# Replacements in an antibody Fv modelled against a DUF192 protein

The target was a DUF192 domain-containing protein from Luteibacter sp. 329MFSha. Its site consisted mostly of loops, with a helical patch and a single strand residue. All structures and binding changes described here were computed, not observed.

Target sequence: MLTRVLSVAFFLAPLAATAATPPSVTLHGARFSTEFAVSDAQRERGLMFRTELKPDQSMLFIFPDSQPRAFWMKNTLIPLDILYFDGARKLVAMQLNAQPCKADPCAIYPSDGRDAAYVLEVAAGAAGRLGLKLGETLAIEGAAPSAR

Starting Fv sequences: VH: DVQLQESGPSLVKPSQTLSLTCSVTGDDISIGPWSWIRKFPGNRLEYMGYVYRGDETFYNPSLKSRISITRDTSKNQYYLDLNSVTTEDTATYYCANGKLNYWGQGTLVTVSA VL: DIVLTQSPATLSVTPGNSVSLSCRASQSIERVLHWYQQKSHESPRLLIKFASHLESGIPSRFSGSGSGTDFTLSINSVETEDFGMYFCQQGLNSMKTFGGGTKLEIK

Backbone model:
């Protein structure tokens, strides 16, 4: 029946949240779908407990300020490339092939003293496959929320 | 403004358990690691460990058999228990956030018969 | 175990003069070296993070340099409020360690 089929709740609820451009980043001509980590809680969790990150998937960490950063692989189950970008979205440091931390103490992977406002995590090997060099520009697509 | 404050007894007898509380305001202890550090007479600082999401912990190996760091996120408090203390555990105890940029005032704990 | 050795143990200085404090690591810690000040009856105060990044609110007379194993904290034109203990701390992994400290005192 119309009420059941339209399930006014289904029809109206989905339309209230009009989809924006799917989040993605482009780096050296390659496009990655991305998840944004913009709150303290989101950034802290990161990619923890994920068993897979496909070659065209990423997570973009967005910080409210630009300063030296250090990431760790605590509770991260897959190897990653960690790419640091300054406030102008220029690649300023890379930590390649960061390994899962199986036992404490966990190593950290710093931005080499360089200020970073964005950090991109991708599957290990992506930076080498793309031939990334420092100074590369990160393009961000989709509604990137303000860092909080 | 993040503030941390230690509380607990200032005197503990040898072989007993030293128990301290860190009360945190201005930040949520469910996010990130939360640390304990102590300073011995003579100004030597020792990192003791942290408690983290899912109640995971890291402990300084020198304390591993004696230390317990726990938390109560509903009270925004985390705790230090140090078992079987000796006079060598006399120190000022600090709680601090994971980045060690916010510290409590410190509380002196004396272990004496 | 990453051991941090600070020198000198005590440094006497007349206010207005400049000083440098040394921290040496037993192995490379890259640039993951932080400096703290601790005055009597106070908690440690972060001054410099990642070898050379000045923490917000710290006077510009403080600066840091170094990488690998050798690090320096410099105080240009020491003021009376600067006297106290200075500690370096490495954070290359979860097991953080501190140097033994340098006491900065009035000459």
């Amino acid at each position: 029946m119309l009420t059941r089929v339209l399930s006014v709740a289904f029809f109206l609820a989905p339309l209230a949240a009009t989809a924006a451009t799917p989040p993605s980043v482009t780096l050296h001509g390659a496009r990655f779908s991305t998840e944004f980590a913009v709150s303290d809680a989101q950034r802290e969790r990161g990619l923890m407990f994920r068993t897979e990150l496909k070659p065209d998937q990423s997570m973009l960490f967005i910080f409210p300020d630009s300063q030296p950063r250090a990431f760790w692989m605590k509770n991260t189950l897959i190897p990653l490339d960690i790419l640091y970008f300054d406030g102008a979205r220029k690649l300023v440091a890379m930590q390649l092939n960061a390994q899962p931390c199986k036992a404490d103490p966990c190593a950290i992977y710093p931005s080499d003293g360089r200020d970073a406002a964005y950090v991109l995590e991708v599957a290990a090997g992506a930076a080498g496959r793309l031939g990334l060099k420092l100074g590369e520009t990160l393009a961000i697509e989709g509604a990137a929320p303000s860092a909080r | 403004d993040v503030q941390l404050q230690e509380s607990g007894p200032s005197l503990v007898k040898p072989s007993q358990t030293l128990s301290l509380t860190c009360s945190v305001t201005g930040d949520d202890i469910s996010i990130g690691p939360w640390s304990w550090i102590r300073k011995f007479p003579g100004n030597r600082l020792e990192y003791m460990g942290y408690v983290y999401r899912g109640d995971e912990t890291f402990y300084n190996p020198s304390l591993k058999s004696r230390i317990s760091i726990t938390r109560d996120t509903s009270k925004n408090q985390y705790y230090l228990d140090l078992n079987s203390v000796t006079t060598e555990d006399t120190a000022t105890y600090y709680c601090a956030n994971g980045k060690l940029n916010y510290w409590g005032q410190g509380t002196l704990v004396t272990v004496s018969a | 175990d990453i051991v941090l050795t600070q020198s000198p143990a005590t440094l006497s200085v007349t206010p207005g003069n400049s000083v440098s404090l040394s921290c040496r690591a037993s192995q490379s810690i890259e640039r993951v070296l932080h400096w703290y000040q601790q005055k009597s009856h106070e908690s440690p105060r972060l001054l410099i993070k990642f070898a050379s990044h000045l923490e917000s609110g710290i006077p510009s007379r403080f600066s840091g340099s170094g990488s690998g194993t050798d690090f320096t904290l410099s105080i240009n034109s020491v003021e009376t409020e600067d006297f106290g203990m200075y500690f370096c701390q490495q954070g290359l992994n979860s097991m953080k360690t501190f140097g033994g400290g340098t006491k900065l005192e009035i000459k």

Binder residues are marked HC (heavy chain) or LC (light chain), and unmarked residues belong to the target. Numbering is sequential along each chain. Initially, the HC faced the helical patch around E44 and R45, together with W72, K74 and N75, while the LC lay against Q67 to A70 and P105 to D112. The starting design served as the first running best.

## Design 1: LC K49D + LC G91R

Against the target, this variant was predicted to perform far worse than the running best. Framework residue LC K49 had hydrogen-bonded to Q67, and LC G91 had only grazed I108. No reliable pose emerged, so the effects of reversing one charge and adding a bulky arginine could not be traced.

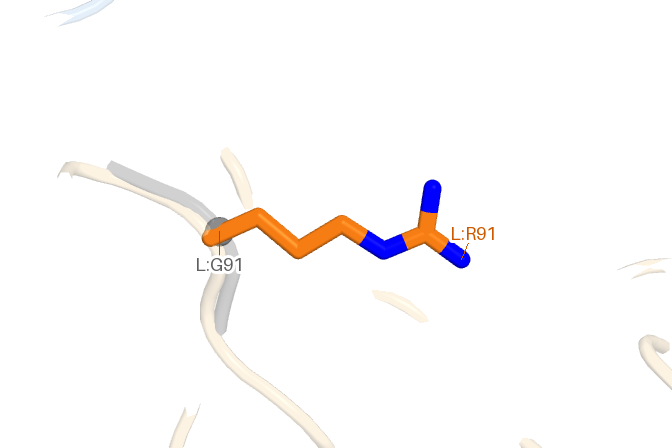
LC G91R, overlaid on the earlier pose with no target residue near enough to draw; close-ups show old side chains in gray, new ones in orange and target residues in blue. In every panel, a dashed line is a polar contact in that particular model; the text counts only contacts that most of the models share.

## Design 2: LC E30R + LC N93T

Following these replacements, the target was predicted to be bound better than by the running best. LC E30 in CDR-L1 had sat near the like-charged D112, whereas arginine formed a salt bridge with it, hydrogen-bonded to Q95 and packed against P110. LC T93 retained the contact with P105. Turning repulsion into attraction was the likelier explanation, although neither replacement was tested alone. Both were carried forward.

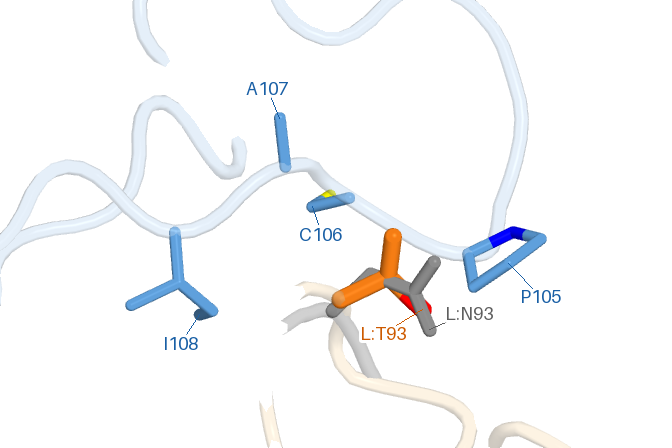
LC N93T beside P105, C106, A107 and I108.

## Design 3: HC Y52N + HC R53Y

Computed affinity following this CDR-H2 pair turned out far lower. HC Y52 had hydrogen-bonded to E44 and packed against E44, M48, W72 and K74, while HC R53 had lain against M48 and the like-charged R45. The variant could not be placed with confidence. Asparagine was plausibly too short to reproduce the tyrosine's contacts.

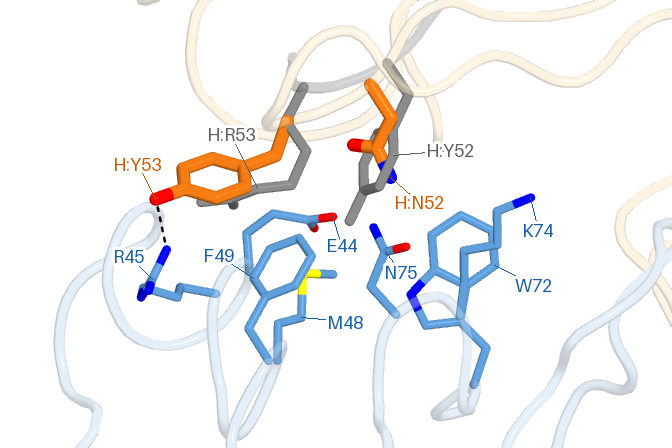
HC Y52N + HC R53Y with E44, R45, M48, F49, W72 and K74.

## Design 4: HC R53Y + LC L92Y + LC T93N

The predicted verdict on this variant was an improved binder. HC Y53 removed the positive charge beside R45, hydrogen-bonded to that residue and packed against M48 and F49, a hydrophobic pair suited to an aromatic ring. LC Y92 kept the backbone hydrogen bond to I108, and the restored LC N93 still met P105. LC R30 lost its contacts with Q95 and P110.

All three replacements entered the running best. Their contributions were not separated, but the tolerance of HC R53Y here pointed to HC Y52N as the liability in design 3.

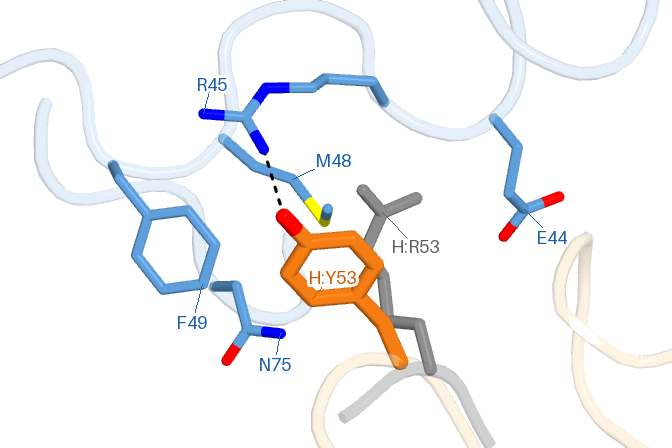
HC R53Y among E44, R45, M48 and F49.

## Design 5: HC Y53I + LC R31E + LC F50D

With these replacements introduced, the modelled verdict for binding was severe impairment. No dependable pose was found. Isoleucine could not supply the hydrogen bond from HC Y53 to R45, and aspartate removed the LC F50 ring that had rested on P68 and A70. LC R31 had contacted D112, so glutamate there may also have introduced repulsion.

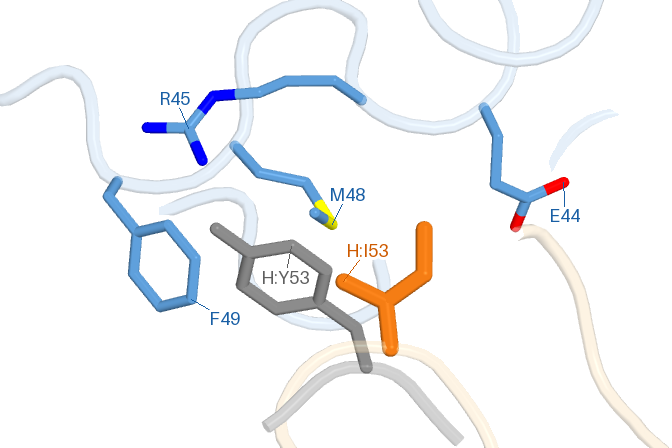
HC Y53I, overlaid on the earlier pose, with E44, R45, M48 and F49.

## Design 6: HC Y52I + LC K49G + LC G91L

For this variant, predicted affinity declined sharply. The replacements removed the groups that had hydrogen-bonded to E44 (HC Y52) and Q67 (LC K49), and added bulk at LC position 91 near I108. The pose was too uncertain to apportion the loss.

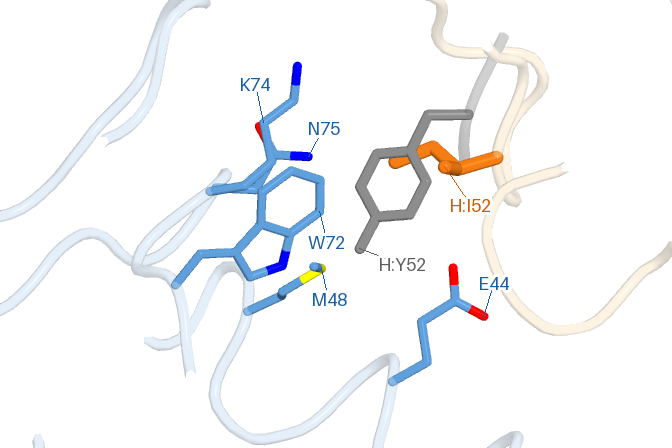
HC Y52I with E44, M48, W72, K74 and N75.

## Design 7: HC T57N + HC F58I + LC K49T

This variant was expected to perform far worse against the target than the running best. HC F58 had packed against D104, which HC T57 only brushed. No credible pose resulted, though threonine at LC position 49 may have been too short to reach Q67 as lysine had.

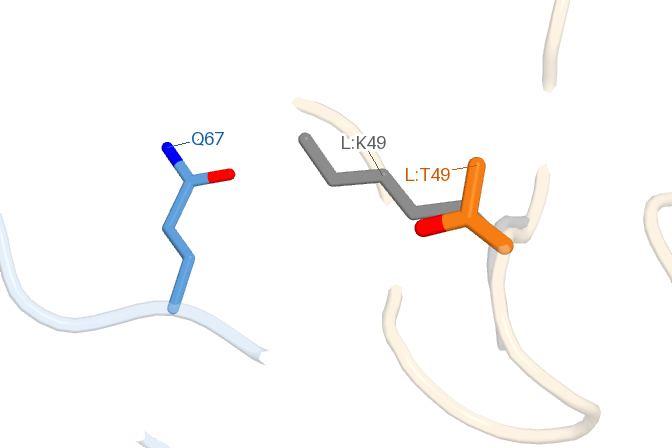
LC K49T, overlaid on the earlier pose, with Q67.

## Design 8: HC Y53H + LC Y92N

After these replacements, the target was predicted to be bound worse than by the running best. HC H53 packed against E44, giving up the tyrosine's contacts with R45, M48 and F49. LC N92 lost the backbone hydrogen bond to I108. LC R30 exchanged its D112 salt bridge for contacts with the I108 backbone and P110, and LC R31 also left D112. The new contacts apparently did not compensate.

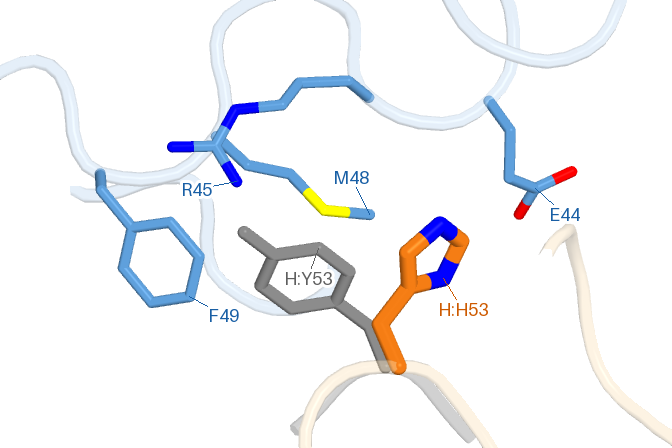
HC Y53H near E44, R45, M48 and F49.

## Design 9: LC Y92L + LC N93A

Modelled affinity following this CDR-L3 pair turned out much lower, and no trustworthy pose was obtained. LC Y92 had bonded to I108 through its backbone, and LC N93 had packed against P105. Because leucine had made the same backbone bond in earlier designs, suspicion fell on LC N93A, although it was not isolated.

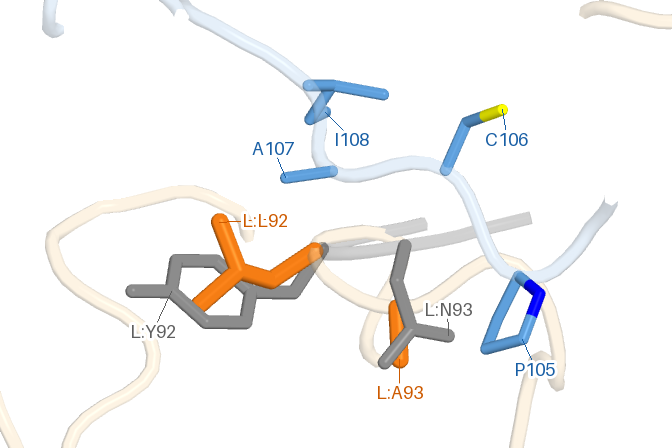
LC Y92L + LC N93A along P105, C106, A107 and I108.

## Design 10: HC I31V + LC G91L

The computed verdict was a heavily impaired binder. In CDR-H1, the shorter HC V31 kept D40 and A41 but no longer reached E44. LC L91, like glycine, made only marginal contact with I108, and LC M95 lost P105. However, HC Y50 and LC S94 gained hydrogen bonds to D104, and the contacts did not explain so large a drop.

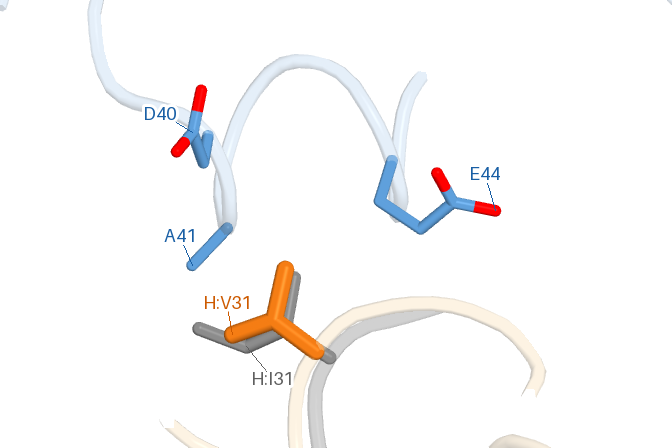
HC I31V beside D40, A41 and E44.

## Design 11: HC I31Y + LC F50D

With this pair introduced, the predicted result was a large impairment. HC I31 had fitted against D40, A41 and E44, and LC F50 against P68 and A70. The pose was unresolved. As in design 5, aspartate probably suited the nonpolar proline and alanine poorly, but crowding by HC Y31 could not be excluded.

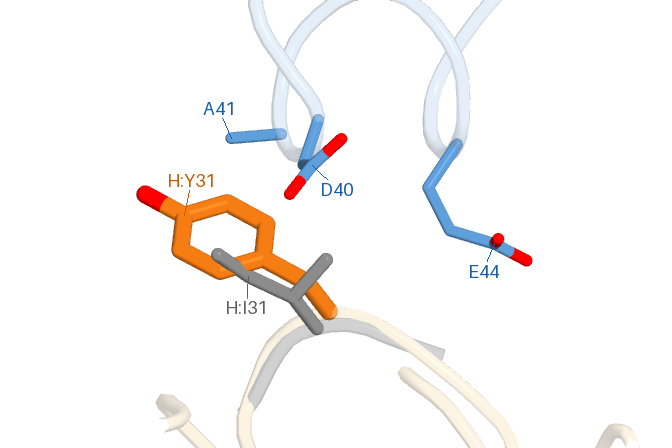
HC I31Y, overlaid on the earlier pose, with D40, A41 and E44.

## Design 12: HC Y50F + HC F58G + LC S94N

For this variant, computed affinity fell steeply. HC Y50 and LC S94 had both packed against W72, and the serine had also hydrogen-bonded to the C106 backbone through its side chain and main chain. HC F58G removed the ring beside D104. Without a reliable pose, no single cause could be assigned.

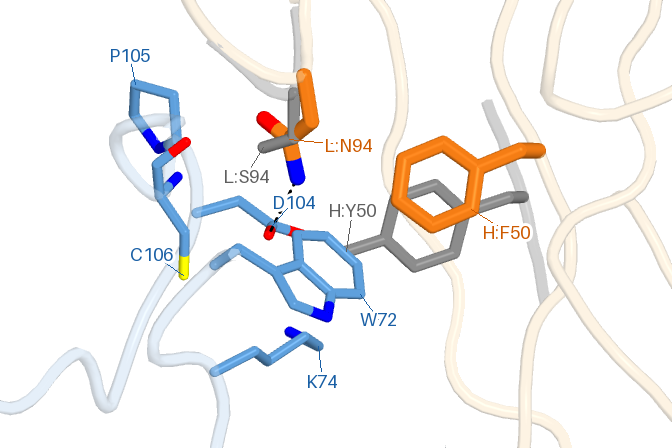
HC Y50F + LC S94N with W72, K74, D104, P105 and C106.

## Design 13: HC E56Q + LC H53Y

Against the target, this variant was predicted to perform better than the running best. HC Q56 preserved the hydrogen bond to N75 without the charge; the glutamate's original salt bridge with K74 had already disappeared. In CDR-L2, LC Y53 covered both Q67 and P68, where histidine had by then contacted only P68. LC F50 additionally met R69, and LC R31 met G113. Broader packing may have explained the gain, and both replacements were carried forward.

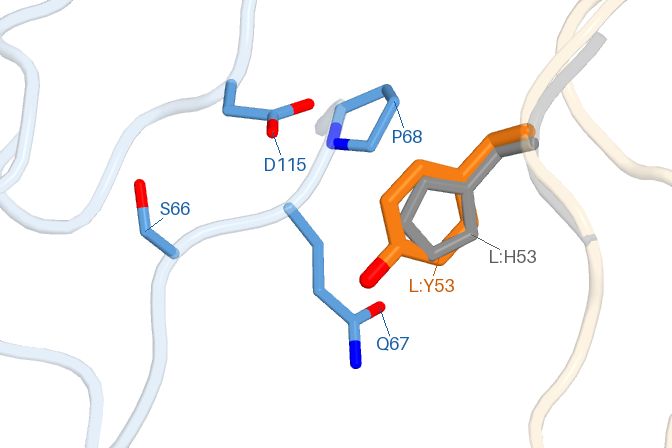
LC H53Y beside S66, Q67, P68 and D115.

## Design 14: HC Q56S + LC G91Y

Following these replacements, the target was expected to be bound far worse than by the running best. HC S56 lost the hydrogen bond to N75 and merely skimmed K74, while LC Y91 gained packing against I108. Every design that enlarged LC G91 fared badly, suggesting a need for glycine, although other replacements always accompanied it.

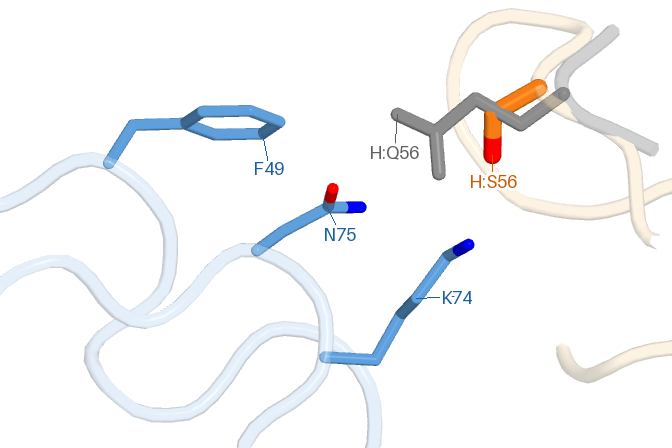
HC Q56S near F49, K74 and N75.

## Overall best design

Design 13 was the overall best and was predicted to bind far better than the start, with a confidently modelled interface. It carried HC R53Y + HC E56Q + LC E30R + LC H53Y + LC L92Y.

Final sequences: VH: DVQLQESGPSLVKPSQTLSLTCSVTGDDISIGPWSWIRKFPGNRLEYMGYVYYGDQTFYNPSLKSRISITRDTSKNQYYLDLNSVTTEDTATYYCANGKLNYWGQGTLVTVSA VL: DIVLTQSPATLSVTPGNSVSLSCRASQSIRRVLHWYQQKSHESPRLLIKFASYLESGIPSRFSGSGSGTDFTLSINSVETEDFGMYFCQQGYNSMKTFGGGTKLEIK

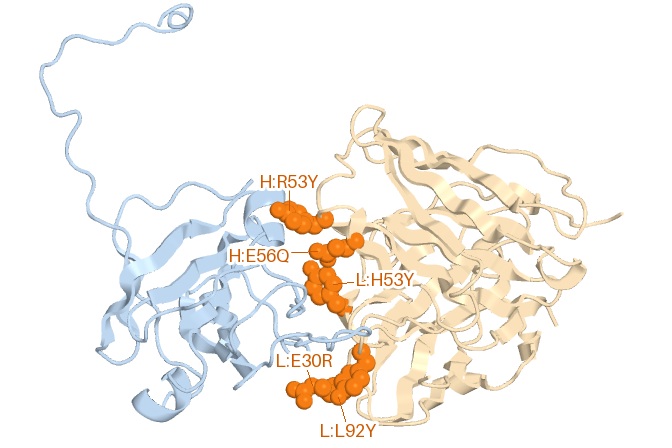
The final complex, with the target in pale blue, the binder in pale orange and side chains differing from the start as orange spheres.

## What the target required

On the HC, the predictions favored tyrosine at 52 against E44, W72 and K74, and tyrosine at 53 against R45, M48 and F49. The best design also had isoleucine at 31 on the helix, aromatics at 50 and 58 against W72 and D104/P105, and a polar side chain at 56 long enough to reach N75.

On the LC, they favored arginines at 30 and 31 facing D112, lysine at 49 for Q67, and aromatics at 50 and 53 over Q67 to A70. In CDR-L3, they favored glycine at 91, tyrosine at 92 with its backbone bond to I108, asparagine or threonine at 93 against P105, and serine at 94 for the C106 backbone.

The predictions argued against like charges beside D112 or R45, loss of the contacting aromatic rings, and bulk at LC position 91. Because replacements were always tested in combination, these preferences remained inferences.